Tuning a minibinder against CheD

The target is the probable chemoreceptor glutamine deamidase CheD from Pseudomonadota.

Target sequence: MNRHRPHSHRSKPASTQDQPDSVRRYRDPRFDAIAVKVFPGEHYVTSNPDEMLVTILGSCVAACIRDPLAKVGGMNHFMLPEAGGSGWDTASDSMRYGNVAMERLINDILVRGGMRQRLEIKVFGGGNVMKSTANIGHRNADFVEEYLAAESLPIAARHLRGHLPRRVHYFPITGRVMLLELARTEQEAVVRLERDYKSKIQVEPVAGSAELF

Starting binder: MKKIIPGEIYGLLTEEELSKFPKNFRDVYNIAKGELGLKVEIKSVTALSNTSLKVITEDGIQLFYYLNDKYHEI

In silico complex, binder last:
């Protein structure tokens, strides 16, 4: 069955703009900006030059995408579910989740005046931080690079793979990224947050196919 | 103005309690609270310096925040 399921109020990837400001927004004096937290499985798009998007990445990846002429951009945060889990029978099923995550971010930028040929794209994360022989982080990094290549979308900058978590601050209007590699002593905290996210996406499949507008 | 003593442990600070701290410490505390959000409750905060602290959450997550961290621009 290749039909979109109506689950707008449950586990679908969603823009963080649907959440109360107090849950995801704070003043960050280090960067003189309003920090907007991008949660795992979500994305956020803005044209507000005062906003800085923030996420913490272990094995997950973030794509930071903007149109510098239209002055609109955003960030996502995702990982691929494991193939062979509930609802994810093959590697191509797992890649479908990633396609949707990328499609939703890019299309949200396009409907707000962005154009595909102008997109500036930077990608981060994919670290080998989980205690697993599968190196899930590298698989996520491979996915985002392969997706962008297949869509003919050039990557302007990348900081992928490695062994440490990353804190990423993205300024969608200027394209500036401020990245901090976290200490090894903070790996466990990030791994815990990712395992909760991983568990949720393993049981909630995404139907249909991703397609850029 | 409250003097920061490295190693001192606090619980979750109210705005009134926090207002008694030096600005740099208030800034790094508010960064940590903002990044953790309302879904993650702070159990304790350990001062590391005037500009840095460690957070332990109610569910045992431990994170460090530094006002003067060296970020890489990309």
């Amino acid at each position: 069955m290749n039909r979109h399921r109506p689950h707008s109020h449950r586990s679908k990837p969603a823009s963080t703009q649907d959440q109360p400001d107090s849950v995801r927004r704070y003043r960050d004096p280090r960067f003189d900006a309003i920090a907007v937290k991008v949660f795992p499985g979500e994305h956020y798009v803005t044209s507000n030059p005062d906003e800085m998007l923030v996420t913490i990445l272990g094995s997950c990846v973030a794509a930071c995408i903007r149109d510098p002429l239209a002055k609109v951009g955003g960030m996502n945060h995702f990982m691929l579910p494991e193939a062979g889990g509930s609802g994810w029978d093959t590697a191509s099923d797992s890649m479908r989740y990633g396609n949707v995550a990328m499609e939703r971010l890019i299309n949200d930028i396009l409907v707000r005046g962005g154009m595909r040929q102008r997109l500036e794209i930077k990608v981060f994360g994919g670290g080998n931080v989980m205690k697993s022989t599968a190196n899930i982080g590298h698989r996520n990094a491979d996915f985002v690079e392969e997706y962008l290549a297949a869509e003919s979308l050039p990557i302007a900058a990348r900081h992928l793979r490695g062994h440490l978590p990353r804190r990423v601050h993205y300024f969608p209007i200027t394209g500036r990224v401020m990245l901090l590699e976290l200490a090894r002593t903070e790996q466990e905290a990030v791994v815990r947050l990712e395992r909760d996210y991983k568990s949720k996406i393993q049981v909630e499949p995404v139907a249909g196919s991703a397609e850029l507008f | 103005m409250k003097k920061i003593i490295p190693g001192e442990i606090y619980g979750l600070l109210t705005e009134e309690e926090l207002s008694k701290f030096p600005k740099n410490f208030r800034d790094v505390y508010n960064i940590a609270k903002g990044e953790l959000g309302l879904k993650v409750e702070i159990k304790s905060v350990t001062a590391l310096s005037n500009t840095s602290l460690k957070v332990i959450t109610e569910d045992g997550i431990q994170l460090f925040y530094y006002l003067n961290d060296k970020y890489h621009e990309i």

All structures and binding effects described here are predicted by computation, not measured in a laboratory.

1. What does L38G/I61R/F64K do, when binder L38 grazes target V23, I61 rests on target A189 and R192, and F64 meets target E186 through packing and a backbone hydrogen bond? The variant ranks higher and becomes the parent sequence. R61 keeps only A189, K64 brushes E186, and G38 has no steady contact. These thinner contacts do not explain the gain.

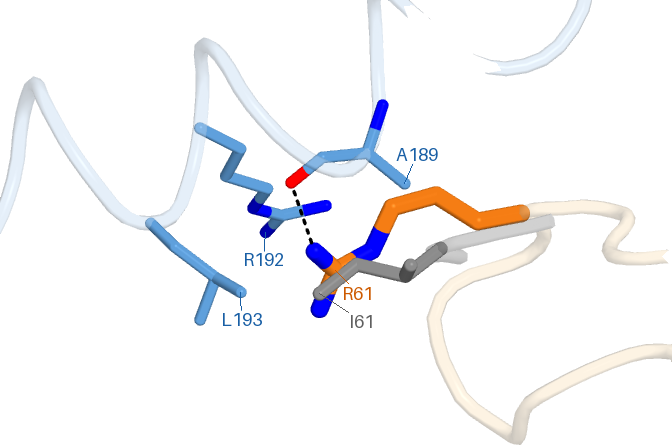
I61R near target A189, R192 and L193, with the old side chain gray, the new one orange and target residues blue. Here and below, any dashes link polar atoms that lie close in one sampled model; the text goes by what most predictions agree on, which may be fewer bonds.

2. Binder K70 lightly touches target L179 and L180, and H72 pairs its backbone with that of L179, so how does K70M/H72V fare? It scores far below the parent sequence. No reliable bound arrangement emerges, and the two mutations cannot be judged separately.

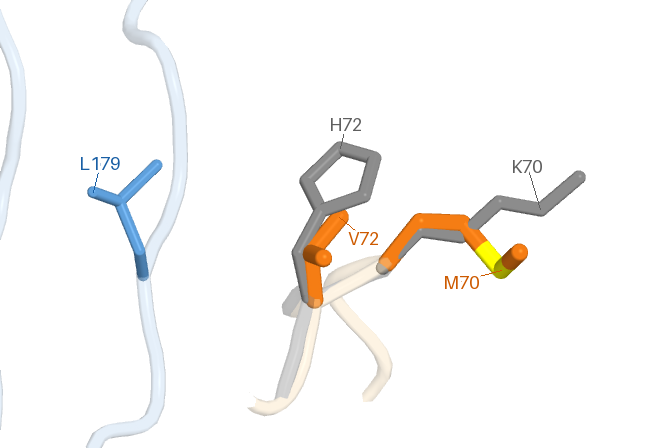
H72V and K70M beside target L179.

3. Binder E73 lies against target R176 and M178 and forms a salt bridge with the arginine; what follows from E73L? The mutation is computed to be unfavorable. Leucine keeps the packing but cannot pair with the positive charge, which is the likely cost. Binder Y71 also loses a hydrogen bond to target H169.

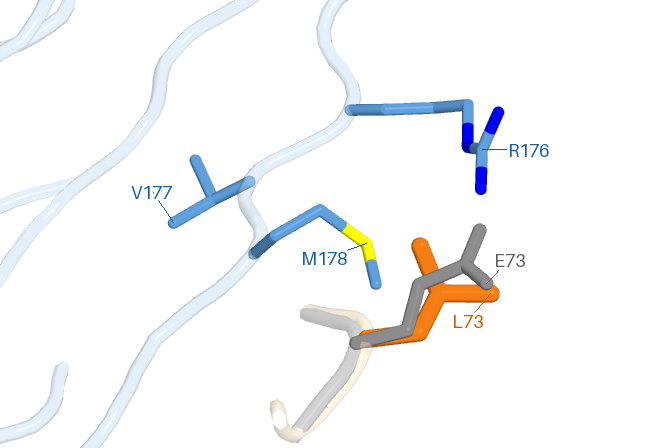
E73L with target R176, V177 and M178.

4. What about Y71F, at a tyrosine that hydrogen-bonds to target R30 and H169 and nestles among F31, H169, M178, L179 and L180? The rank is about the same, and the parent sequence stays. Phenylalanine keeps most of the packing without either hydrogen bond, while binder L67 leaves target R30. The ring therefore seems to matter more than the hydroxyl.

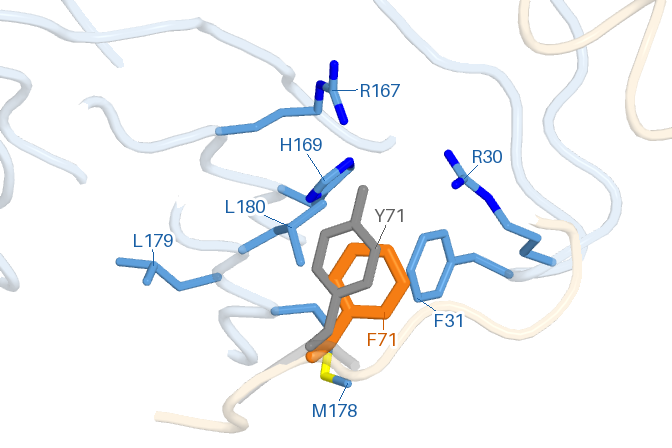
Y71F among target R30, F31, H169, M178, L179 and L180.

5. In the binder's second helix, E35 touches target Y26, makes a backbone hydrogen bond to target K37 and pairs with target R167; what happens when E35D shortens it? The variant is expected to be a stronger binder and is carried forward. Aspartate keeps the hydrogen bond and salt bridge, though here it loses Y26. A shorter, less flexible acid may suit the distance to R167 better.

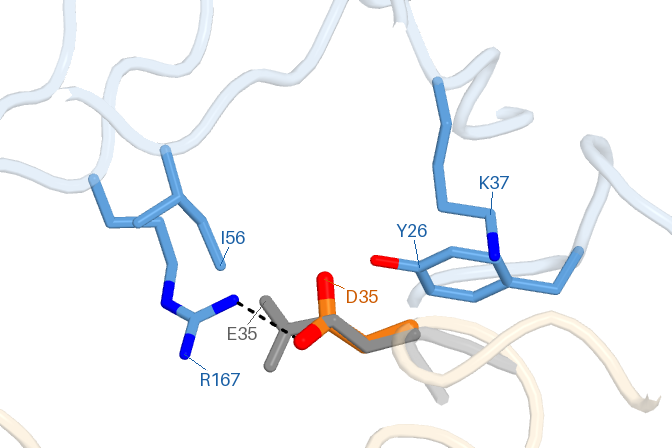
E35D with target Y26, K37, I56 and R167.

6. How does Q62L/K70E rank, given that binder Q62 only skims target T185, E186 and A189, and K70 only skims target L179 and L180? It ranks lower. L62 keeps the same light contacts and E70 retains just L180. Binder D35 gains a salt bridge to target K37 while binder G34 loses its backbone hydrogen bond there, a trade that leaves the cause unclear.

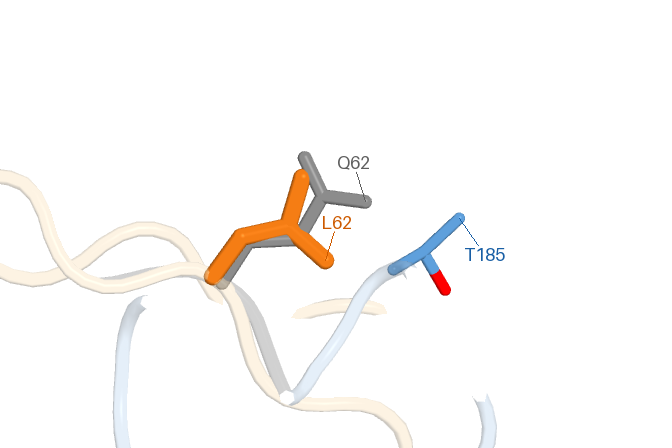
Q62L beside target T185.

7. Binder G37 brushes target S22, V23 and K37, and R61 sits on target A189; what comes of making both acidic with G37E/R61D? This step scores far above the parent sequence and replaces it. Binder E37 settles against target V23 and makes a backbone hydrogen bond to target K37. D61 contacts target E188 and A189 and forms a salt bridge with R192. Putting an opposite charge near that arginine plausibly helps, though either mutation could carry the gain.

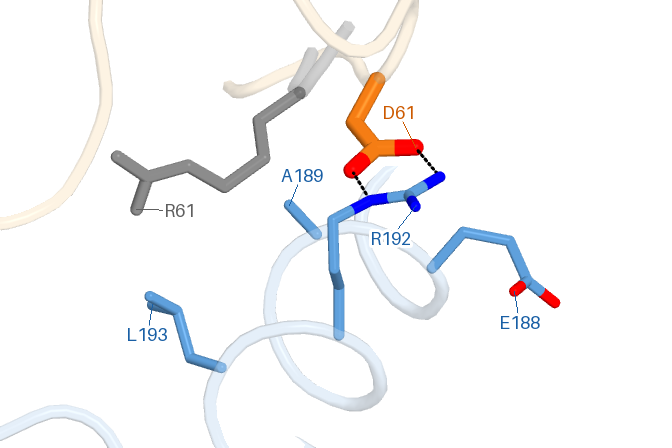
R61D with target E188, A189, R192 and L193.

8. With binder D35 now touching target Y26 as well as bonding to K37 and R167, what does the reversal D35E do? It ranks far lower. Glutamate loses all three partners and merely grazes target R30, and binder D59 loses its hold on target R192. The charge is unchanged, so, as in step 5, length appears to be what counts.

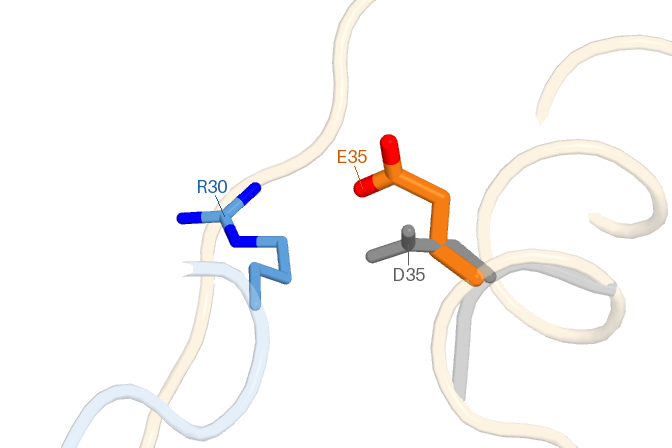
D35E near target R30, with the old binder laid onto the new pose.

9. What is the effect of L63F/Y65M/L67A, where binder L63 meets target A189, Y65 both packs and hydrogen-bonds with target R167, and L67 leans on target R30? The set is computed to be strongly unfavorable. The binder shifts, placing F63 on target Y26, P29 and R30 and M65 on R30, with A67 out of steady contact. Losing the tyrosine's grip may contribute, but no mutation is isolated.

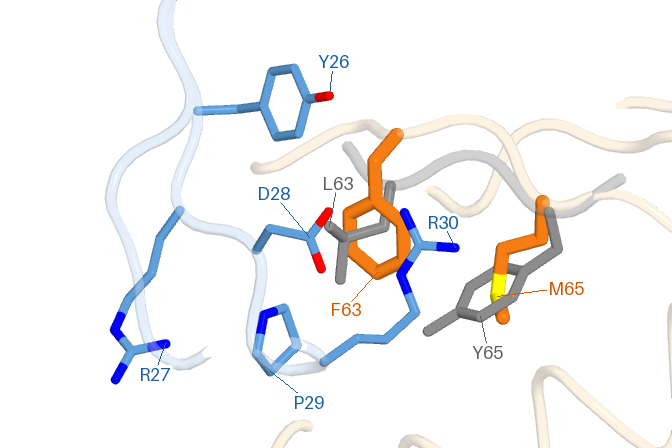
L63F and Y65M near target Y26, P29 and R30, with the old binder laid onto the new pose.

10. Binder I31 covers target D28, P29 and R30, K64 contacts target E186, and Y71 fills the site around target F31 and M178; where does I31D/K64E/Y71W land? Its score falls far below that of the parent sequence. In a shifted pose, W71 still occupies the aromatic site, but D31 has no steady contact and E64 pairs with target K37 and R167. The new acids may be steering the binder away, although the larger ring could also play a part.

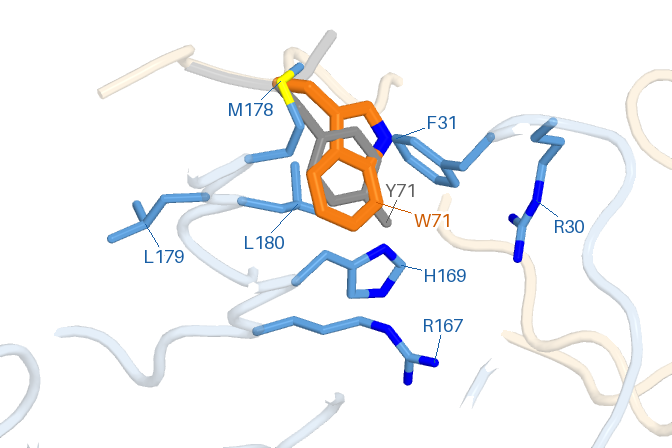
Y71W among target R30, F31, R167, H169, M178 and L180.

11. What if D35E/H72E changes both the aspartate that engages target Y26, K37 and R167 and the histidine whose backbone pairs with target L179? A much weaker binder is predicted. The pose moves, E35 ends up on target R30, and binder I31 leaves target D28 and P29, while E72 keeps the backbone pairing. D35E alone is very costly in step 8, so it could account for this result.

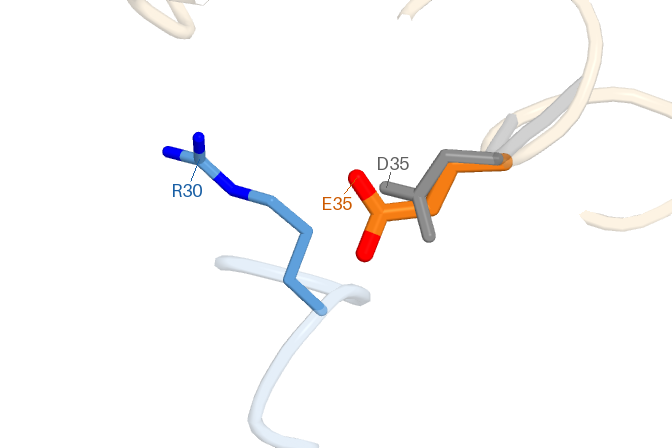
D35E beside target R30, with the old binder superimposed on the new pose.

12. How does L36H/D61K/K64V compare, when binder L36 grazes target K37, D61 pairs with target R192, and K64 has packing and a backbone hydrogen bond with target E186? It ranks far lower, with no dependable pose. Lysine at 61 might be repelled by R192, but there are no contacts to confirm this.

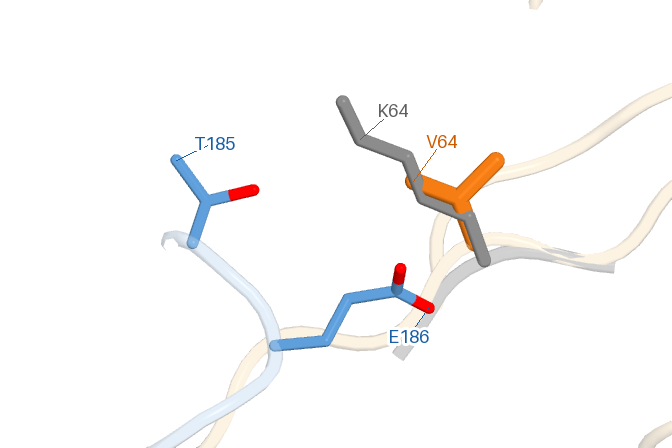
K64V near target T185 and E186, with the variant laid onto the earlier design's pose.

13. Binder D69 sits in a loop with no steady target contact in the parent sequence, so what should we expect of D69Y? The mutation is computed to be highly unfavorable, and the binder cannot be placed with confidence. Contacts do not explain this. Aspartate often stabilizes turns, so a bulky ring may disturb the loop leading to binder Y71.

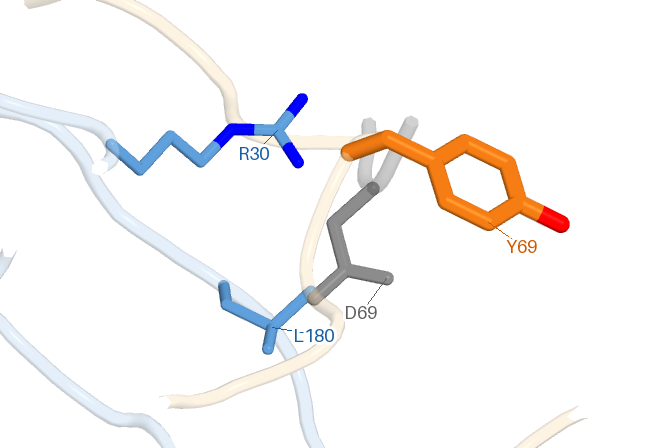
D69Y near target R30 and L180.

14. What does D61A/Y65E bring, given the salt bridge from binder D61 to target R192 and the hydrogen bond and packing between Y65 and target R167? The pair scores far below the parent sequence and yields no trustworthy complex. Disrupting contacts with two target arginines at once is a plausible cause.

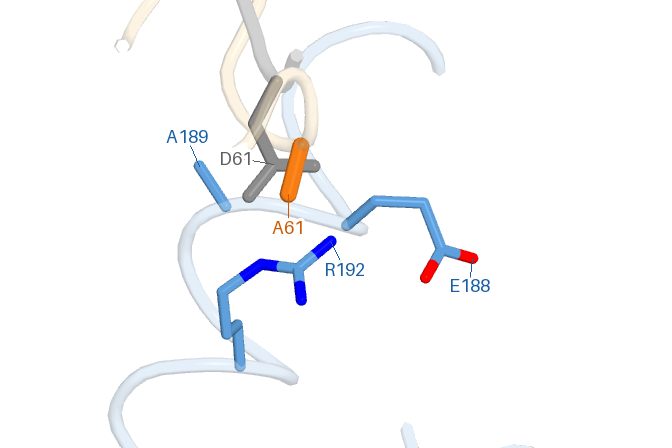
D61A near target E188, A189 and R192, with the variant placed on the earlier design's pose.

15. At the binder's C terminus, E73 pairs with target R176, while I74 tucks among target F124, H159, V177 and L179 and makes backbone hydrogen bonds to K122 and V177; how does E73S/I74F do? It is expected to bind far more weakly, and its pose is uncertain. Serine gives up the charge that seems useful in step 3, and phenylalanine may be too large for the pocket.

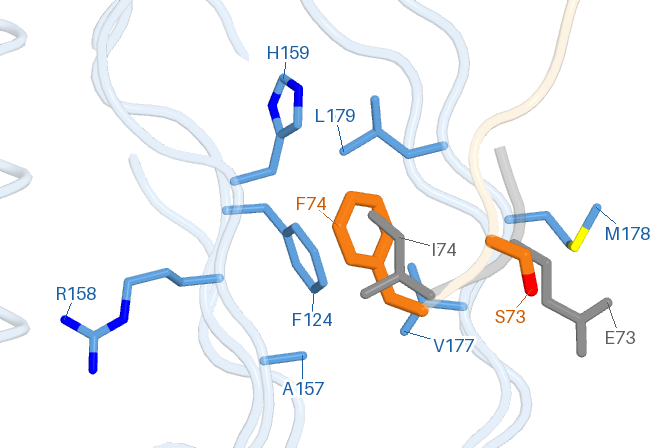
I74F and E73S with target F124, H159, V177, M178 and L179.

16. What of D61W/L67W/H72V, which replaces the binder's partners for target R192, R30 and L179, respectively? The variant ranks far lower, and no convincing placement is found. The lost acid, the added bulk or the valine shared with step 2 could each be responsible.

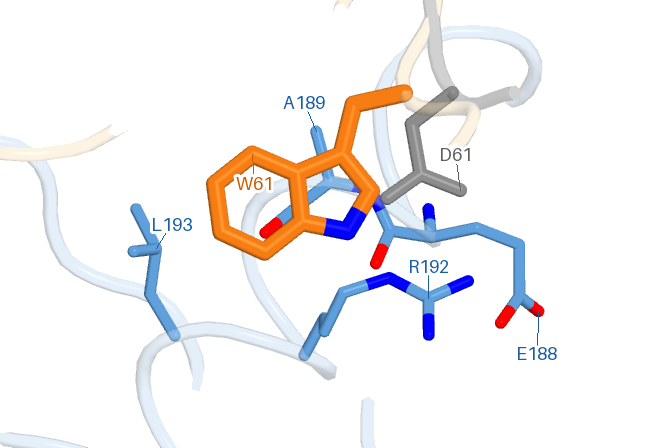
D61W near target E188, A189, R192 and L193, with the variant overlaid on the earlier design's pose.

17. Binder I31 spans target D28, P29 and R30, and H72 bonds to the backbone of target L179; what results from I31V/H72K? It scores far below the parent sequence. K72 keeps the backbone bond and adds a salt bridge to target E181, yet the pose shifts and V31 has no steady contact. As in step 10, losing the isoleucine's packing is a reasonable but unproven explanation.

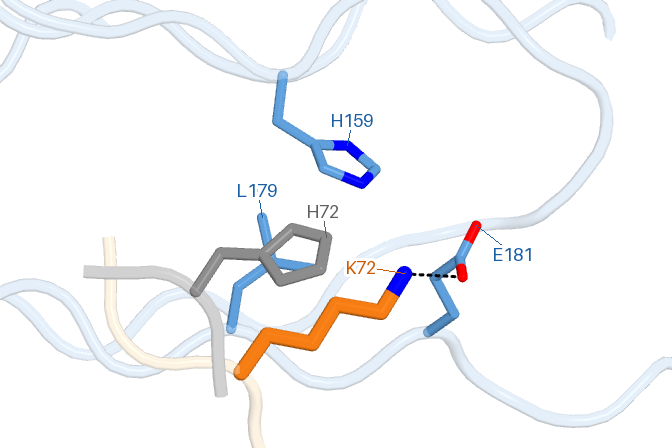
H72K with target H159, L179 and E181.

18. Binder Y66 and H72 make backbone hydrogen bonds to target R30 and L179, respectively, so what does Y66S/H72E do? It is computed to be favorable, and both mutations are kept. Both bonds survive, E72 adds a hydrogen bond to target H159, and binder V40 reaches target L193, while binder K64 loses its packing on target E186. The new hydrogen bond may help, though the serine's share is unknown.

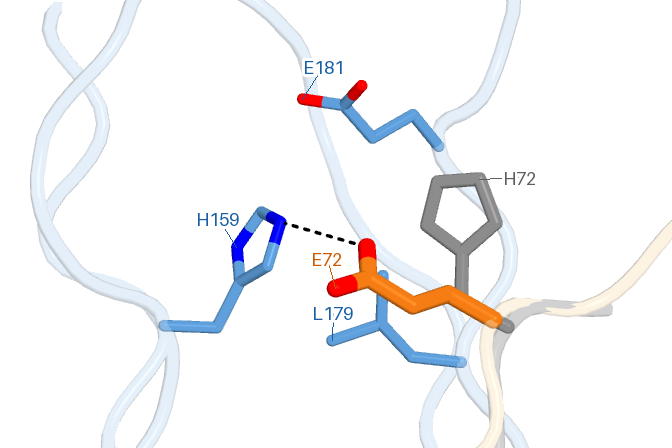
H72E with target H159, L179 and E181.

The best design overall comes from step 18. It carries E35D/G37E/L38G/I61D/F64K/Y66S/H72E and ranks far above the start.

Final sequence: MKKIIPGEIYGLLTEEELSKFPKNFRDVYNIAKGDLEGKVEIKSVTALSNTSLKVITEDGDQLKYSLNDKYEEI

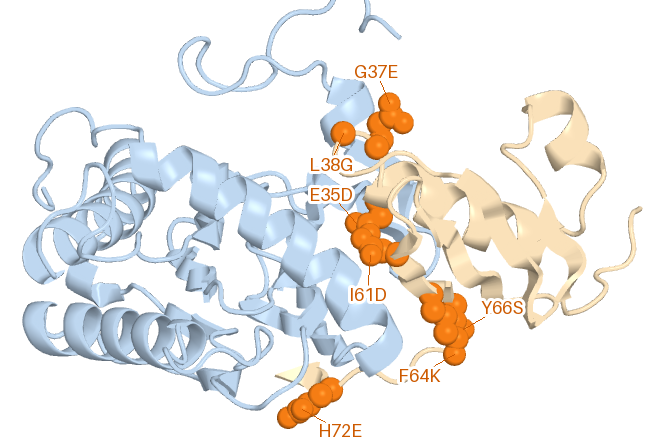
The whole final complex, with the target pale blue, the binder pale orange and side chains that differ from the start as orange spheres.

The predictions favor a binder that sets acids against three target arginines: D35 at R167, D61 at R192 and E73 at R176. Single mutations support aspartate over glutamate at 35 and glutamate over leucine at 73. Binder D61, E37 and E72 are favored only as members of combinations, as are G38, K64 and S66.

Packing accompanies these charges. The favored binder keeps I31 over target D28, P29 and R30, Y65 against target R167, and I74 in the pocket by target F124 and V177, although none of the three is varied alone. At binder position 71, tyrosine and phenylalanine serve about equally beside target F31, H169 and M178. Binder positions 72 and 74 also pair their backbones with target L179 and V177.

The predictions argue against lengthening binder D35, removing the charge of E73, or placing tyrosine at 69. Combinations that replace binder I31, D61, Y65 or I74, or put valine at 72, all rank far lower. A new salt bridge is no guarantee of a better rank, particularly when established contacts are lost along with it.